Engineer: Which surface of the target does the binder cover, and what are the starting sequences?

Analyst: It covers a patch formed by two short helical stretches and the neighboring strands of ferrous iron transport protein A from an Acidobacteriota bacterium. The binder is a nanobody. All structures and binding outcomes here come from computation, not measurement.

Engineer: For the target I have: MTLSRVDSGEVTLKAIRGGRGLRARLYSFGLTPGARFSVLRREGCGRLMIRVRDSVFALGQGMAEKMVVE

And for the starting nanobody: QVQLVESGGGSVQAGGSLRLSCAASGSTSRIKTYGWFRQAPGKEREGVAALIKPLDMFYYADSVKGRFTVSLDNAKNTVYLQMNSLKPEDTALYYCAAAKVPSPAPLSPSIYSYWGQGTQVTVSA

Here is the predicted structure of the unmutated complex.
């Protein structure tokens, strides 16, 4: 499923739907296939609060729809 | 050459709200990251909020999480900072900044090449 459908919990990144440039940028943030990370909560604006290792940030629905997780 | 002009500052009582705007002009197509910073008298400039355009990622300082929201109107090249539940500790000169690169630490001022002149926010008790 896409990350945009997750409300909370740990997920494993399966794939990124996008070109080589987008994938390379996400890889540099530690978001590679097989990476495990947490969805902490969904914010009122629809953004997802995410923890990747020690980094916490919000992710918009546009990018979350491009990220396939299991 | 990028020019950044902040607006929307002012005085408000604690608990109130303000929305800051940062109009970007010039060669903006290559900007990847926008940030909001603030500096109170006698303190160092600190990162408040940032967005990384191509990744749709949004970062906040712990002191403002849940109260402030950063957003971009890409058609207008205008970055906003919605500030709710304002506290006297939020009193500062607020700066908009821009960078040509994405960074996993976008609240660090060192990555930014372009800066606005700031807009004052004053929150009274």
């Amino acid at each position: 499923m896409t990350l945009s459908r997750v409300d909370s919990g740990e997920v494993t990144l399966k794939a990124i739907r996008g070109g080589r440039g987008l994938r390379a940028r996400l890889y540099s943030f530690g978001l590679t296939p097989g990476a495990r990370f947490s969805v902490l909560r969904r914010e009122g604006c629809g953004r997802l609060m995410i923890r990747v290792r020690d980094s916490v940030f919000a992710l918009g629905q546009g990018m979350a729809e491009k990220m396939v997780v299991e | 050459q990028v020019q950044l002009v902040e607006s929307g500052g002012g005085s408000v009582q604690a608990g109130g709200s303000l929305r800051l705007s940062c109009a970007a002009s010039g060669s903006t197509s290559r900007i990847k990251t926008y940030g909001w910073f603030r500096q109170a008298p006698g303190k160092e400039r600190e990162g408040v909020a940032a967005l990384i355009k191509p990744l749709d990622m949004f970062y906040y300082a712990d002191s403002v999480k849940g109260r402030f929201t950063v957003s971009l109107d890409n058609a207008k090249n205008t970055v906003y900072l919605q500030m709710n539940s304002l506290k006297p500790e939020d009193t500062a000169l607020y700066y908009c900044a821009a960078a040509k690169v994405p960074s996993p630490a976008p609240l660090s001022p060192s990555i930014y090449s372009y800066w606005g002149q700031g807009t004052q926010v004053t929150v009274s008790a």

Numbering runs sequentially along each chain, with no antibody scheme. How do the two meet?

Analyst: Mostly through the binder's CDR2. Its I52, L55 and M57 gather around target F29, on a helix that also carries R25 and L26. Binder F58 and Y59 lie along the target strand containing F57 and A58, while framework Y60 and the backbone of V70 hydrogen-bond to target R47.

Engineer: Take P104->R in CDR3, where the proline rests against target F29. What happens?

Analyst: It is strongly disfavored by the calculation. No reliable pose emerges, so there are no new contacts to explain the result. The starting design remains the parent sequence, the running best on which each variant is built and against which it is judged.

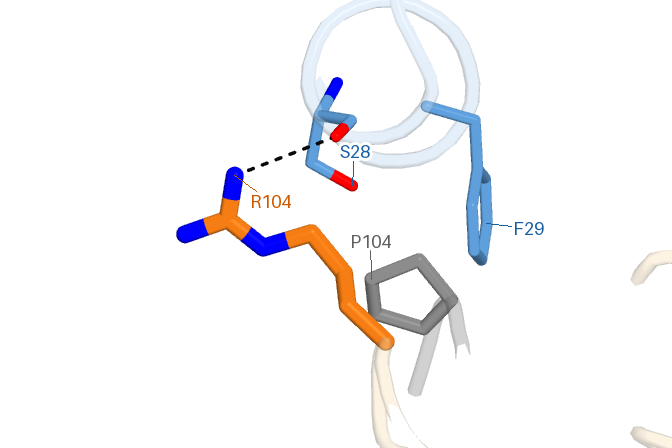
P104->R near target S28 and F29, with the old side chain in gray, the new one in orange and target residues in blue. Here and below, any dashes link polar atoms that lie close in one sampled model; the text follows the consensus of the predictions, so the two can differ.

Engineer: What about P54->T in CDR2? That proline lies against target R25.

Analyst: This variant is predicted to bind better and becomes the parent sequence. T54 only grazes target R25 and M63, but binder K32 is no longer close to R25. Replacing the rigid proline may let the loop settle differently and ease the repulsion between those positive charges.

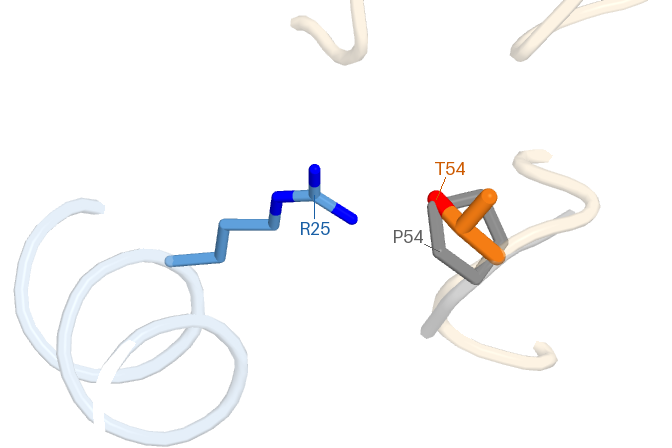
P54->T beside target R25.

Engineer: Consider D56->W + F58->Y in CDR2. D56 touches target G60 and hydrogen-bonds to it backbone to backbone. F58 makes a similar bond with target A58 and presses against A58 and R47.

Analyst: The pair is predicted to be deleterious, so neither edit stays. The backbone bonds survive, Y58 keeps the phenylalanine's contacts, and W56 also reaches target G62 and M63. However, binder L55 loses touch with target L26. The added bulk may shift the loop, though either edit could be responsible.

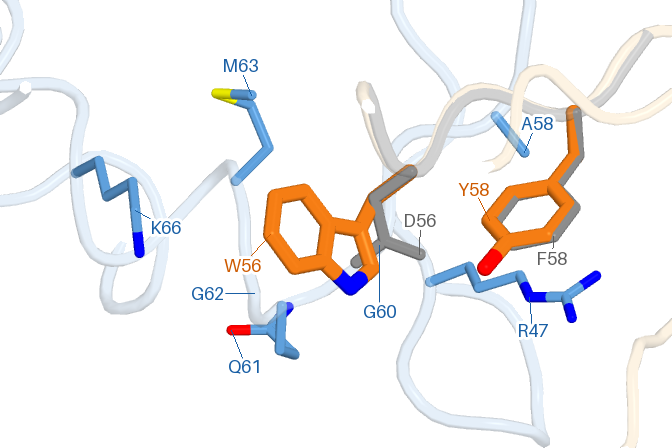
D56->W + F58->Y with target R47, A58, G60, G62 and M63.

Engineer: How does L55->M + Y59->Q fare? L55 nestles among target R25, L26 and F29, and Y59 leans on target F57.

Analyst: Predicted binding is much worse, and the parent sequence stands. M55 keeps the same neighbors, while Q59 still touches F57 and adds a hydrogen bond to the backbone of target V56. The contacts alone do not explain the drop. Losing the aromatic ring or the leucine's branched shape could each loosen the fit.

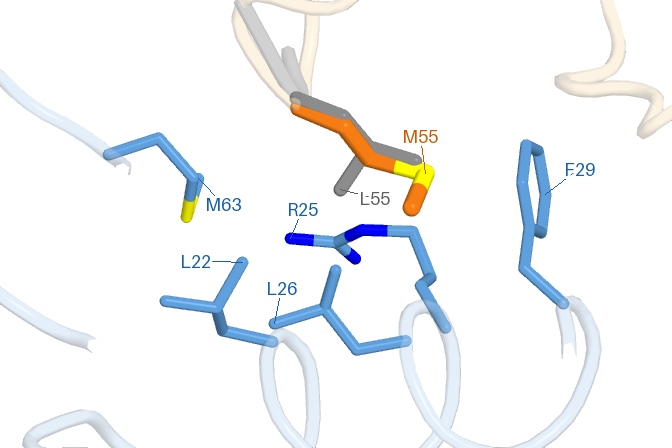
L55->M among target L22, R25, L26, F29 and M63.

Engineer: And T54->I + Y59->W? The threonine skims target R25 and M63, and the tyrosine sits on target F57.

Analyst: Together they are predicted to be neutral and are not carried forward. I54 lightly brushes target L22 and M63, W59 spans target F29 and F57, and binder D56 gains a hydrogen bond to the backbone of target G62. A large aromatic at 59 seems tolerable, although the edits could offset each other.

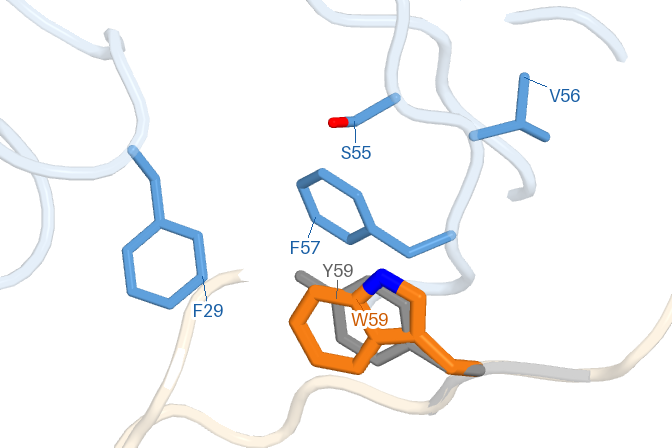
Y59->W near target F29, V56 and F57.

Engineer: What does D56->E do alone? The aspartate has its backbone bond and close contact with target G60.

Analyst: Predicted binding is about the same, so the parent sequence keeps D56. The glutamate preserves the bond to G60, lies against target G62 and M63, and hydrogen-bonds to their backbone. Exposed backbone at the start of a helix often suits a carboxylate, but the cost of ordering a longer side chain may cancel the benefit.

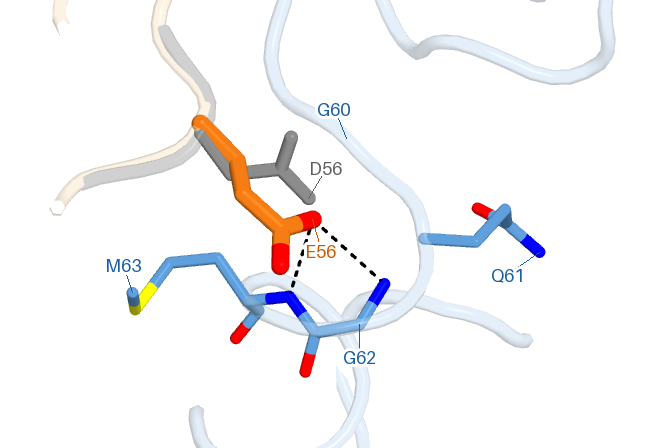
D56->E beside target G60, Q61, G62 and M63.

Engineer: Now F58->H, replacing the ring that lies over target R47 and A58.

Analyst: The calculation strongly disfavors it and cannot place the binder with confidence, so F58 stays. Histidine is smaller and more polar, and probably covers alanine and the hydrocarbon stem of arginine less well.

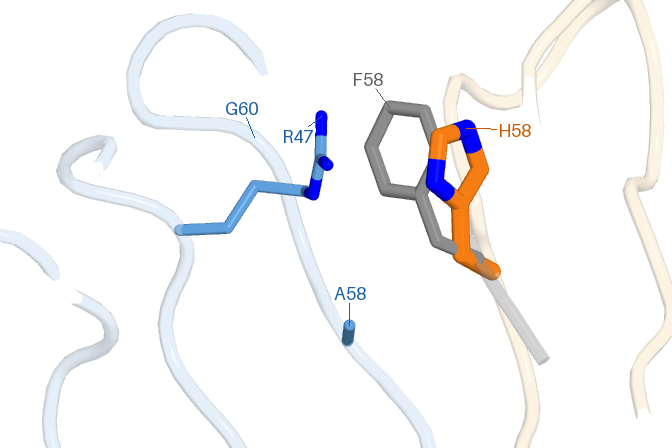
F58->H near target R47, A58 and G60.

Engineer: What about P104->R on the current parent sequence? The proline still touches target F29.

Analyst: Here it is predicted to be beneficial, and it joins T54 in the parent sequence. R104 lies against F29 and hydrogen-bonds to the backbone of target S28, despite having the positive charge of target R53 nearby. Its long side chain plausibly combines packing with a polar anchor. Only P54->T separates this from the earlier arginine variant, so the predicted effect depends on the background, perhaps through how CDR2 seats the binder.

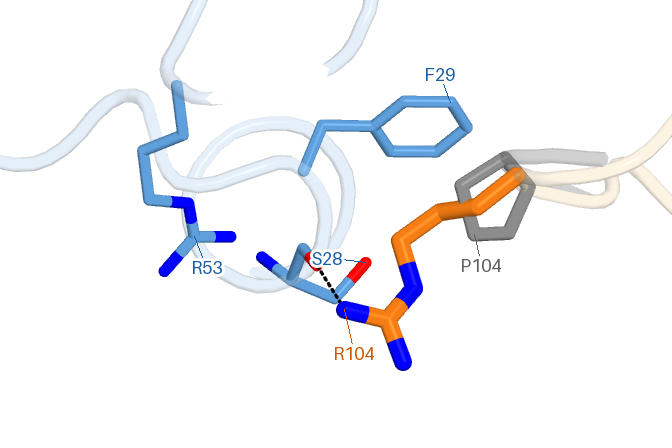
P104->R with target S28, F29 and R53.

Engineer: In CDR1, I31 has no consistent contact with the target. Does I31->V matter?

Analyst: The calculation is essentially indifferent, and I31 is retained. Valine makes no lasting contact either, as expected for a small trim away from the interface.

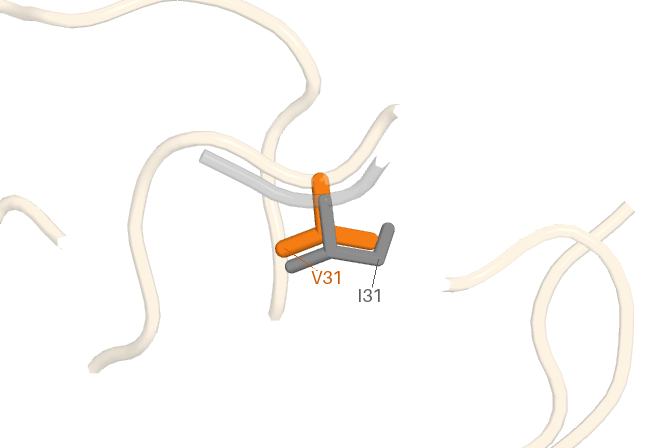
I31->V, with no target residue close enough to be drawn.

Engineer: Take K32->E + D56->E. K32, in CDR1, now lacks a stable target contact, and D56 still meets target G60.

Analyst: This combination is favored by the calculation, and both edits enter the parent sequence. E32 forms a salt bridge with target R25, and E56 again engages the backbone of target G62 and M63. Binder T54 gains a hydrogen bond to R25, while binder P102 loses its contact with that arginine. Since D56->E was neutral earlier, the charge reversal is a tempting explanation. But that variant lacked R104, and K32->E never appears alone, so the credit belongs to the pair.

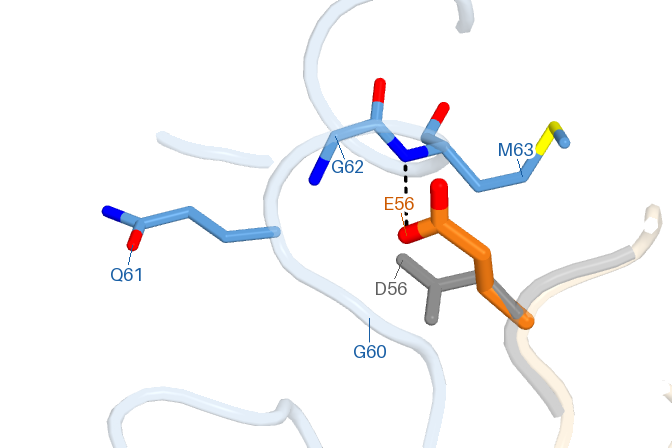
D56->E with target G60, Q61, G62 and M63.

Engineer: How about F58->T + R104->N? F58 covers target R47 and A58, while R104 contacts target F29 and the backbone of S28.

Analyst: They are predicted to be highly deleterious, with no dependable pose, and both are dropped. Each puts a short polar side chain where a large one supplied packing. That could weaken two parts of the interface, but their shares cannot be separated.

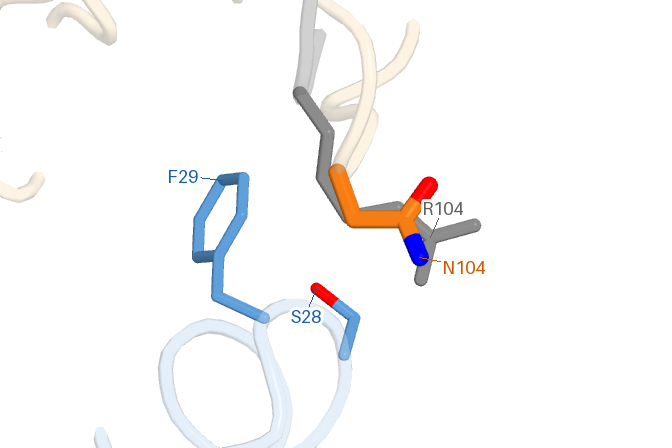
R104->N near target S28 and F29.

Engineer: What comes of L55->F, at the leucine tucked against target R25, L26 and F29?

Analyst: The variant is predicted to bind far worse, so leucine remains. F55 keeps those neighbors and adds target L22, but binder T54 loses its hydrogen bond to R25. The ring may crowd the helix and displace the arginine. Shape seems to matter beyond hydrophobicity, which would also fit the earlier methionine variant.

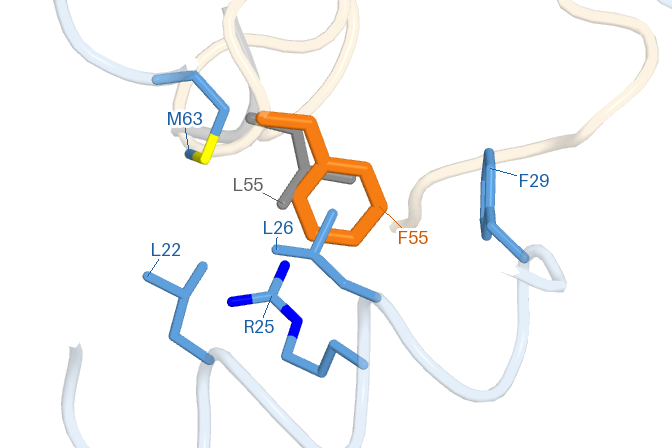
L55->F among target L22, R25, L26, F29 and M63.

Engineer: And Y59->N, where the tyrosine rests on target F57?

Analyst: That edit is heavily disfavored by the calculation and is discarded. There is no trustworthy pose to inspect, but asparagine is probably too short and polar to cover the target's phenyl ring.

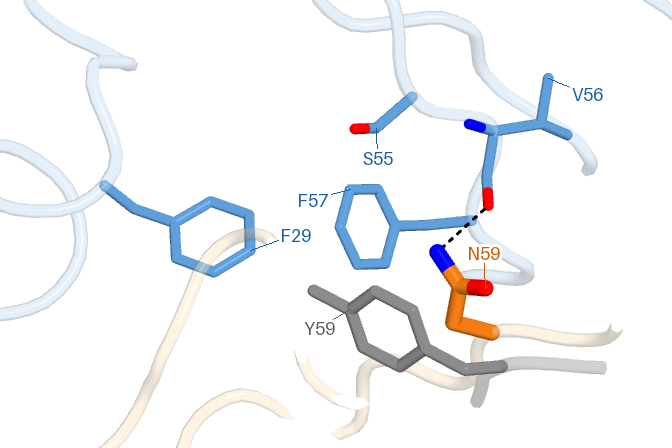
Y59->N near target F29, V56 and F57.

Engineer: What does Y59->H do at that same contact with target F57?

Analyst: It is predicted to bind worse, though less drastically than asparagine, and Y59 stays. H59 still lies against F57. A broad aromatic face appears to suit this spot: histidine supplies part of one, the amides supply none, and tryptophan appeared in a neutral pair.

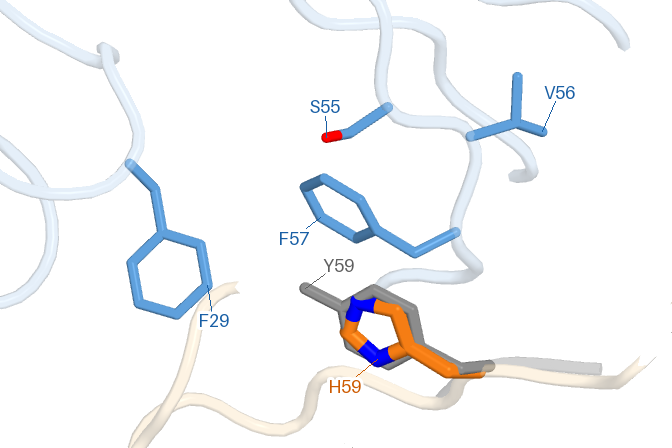
Y59->H near target F29, V56 and F57.

Engineer: Consider R104->L. The arginine lies on target F29 and bonds to the backbone of target S28.

Analyst: The calculation disfavors it by a wide margin, leaving R104 in place. Leucine still touches F29 but cannot make the side-chain hydrogen bond. Hydrophobic contact alone seems a poor substitute for arginine's reach and polar tip.

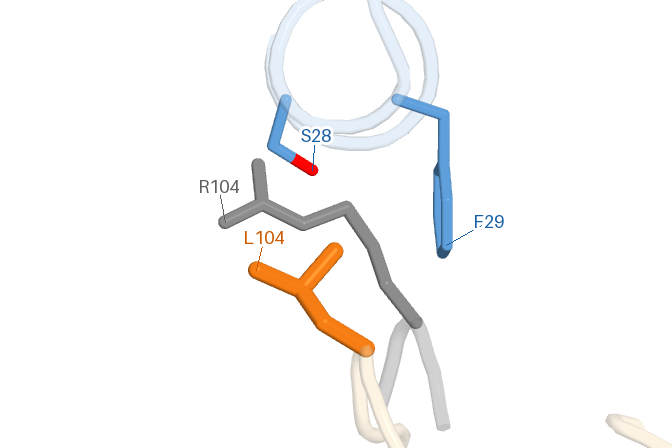
R104->L beside target S28 and F29.

Engineer: What about E56->Y? The glutamate hydrogen-bonds to the target backbone at G60, G62 and M63.

Analyst: Tyrosine is predicted to be deleterious and is not kept. It retains the backbone bond to G60 and lies against all three residues, but the bonds to G62 and M63 disappear. As the tryptophan variant hinted, aromatic bulk seems less suitable here than a carboxylate.

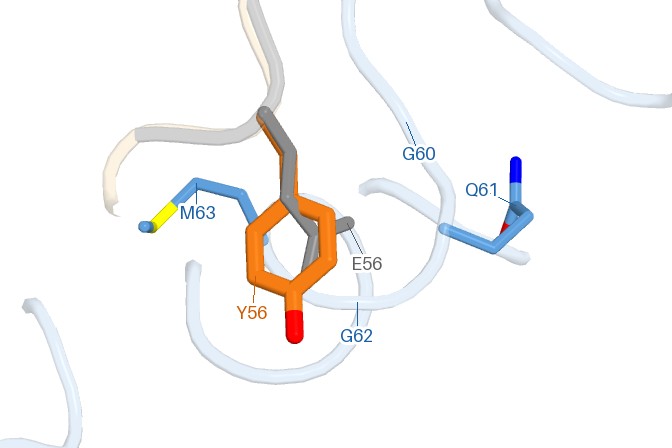
E56->Y beside target G60, Q61, G62 and M63.

Engineer: And E56->P + R104->H? E56 engages the target backbone at G60, G62 and M63, and R104 meets target S28 and F29.

Analyst: Predicted binding is far worse, no convincing pose is found, and the parent sequence is unchanged. Proline lacks both a carboxylate and a backbone NH and restricts the loop, while histidine has less reach than arginine. Either could account for the loss.

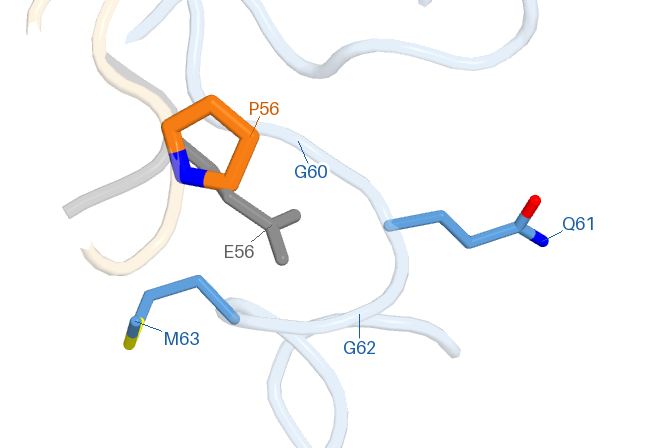
E56->P laid onto the earlier design's pose, near target G60, Q61, G62 and M63.

Engineer: Which design comes out best overall?

Analyst: The one carrying K32->E + P54->T + D56->E + P104->R. It is predicted to bind far better than the start, with a confidently modelled interface.

Its sequence is: QVQLVESGGGSVQAGGSLRLSCAASGSTSRIETYGWFRQAPGKEREGVAALIKTLEMFYYADSVKGRFTVSLDNAKNTVYLQMNSLKPEDTALYYCAAAKVPSRAPLSPSIYSYWGQGTQVTVSA

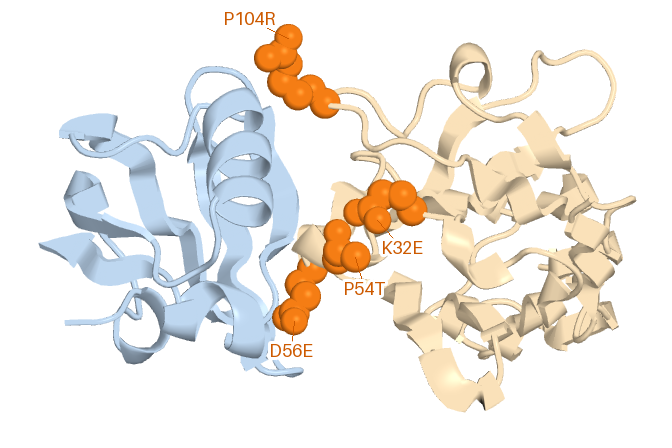
The whole final complex, with the target in pale blue, the binder in pale orange and side chains that differ from the start as orange spheres.

Engineer: So what does this target want from a binder?

Analyst: The predictions favor a snug hydrophobic core with well-placed polar anchors. Binder I52, L55, M57 and P102 surround target F29, and leucine fares best of the residues tried at 55. Phenylalanine at 58 covers target R47 and A58, and a large aromatic at 59 covers target F57. Framework Y60 and V70 also hold R47, though neither is varied.

At the edges, the predictions favor threonine at 54 and glutamate at 32 facing target R25, an acidic residue at 56 near the target backbone from G60 to M63, and, with T54 present, arginine at 104 reaching target S28. They argue against small polar residues at 58 or 59, aromatic bulk at 55 or 56, and shorter replacements for R104. Extra contacts alone do not ensure better predicted binding, and an edit disfavored in one background can be favored in another.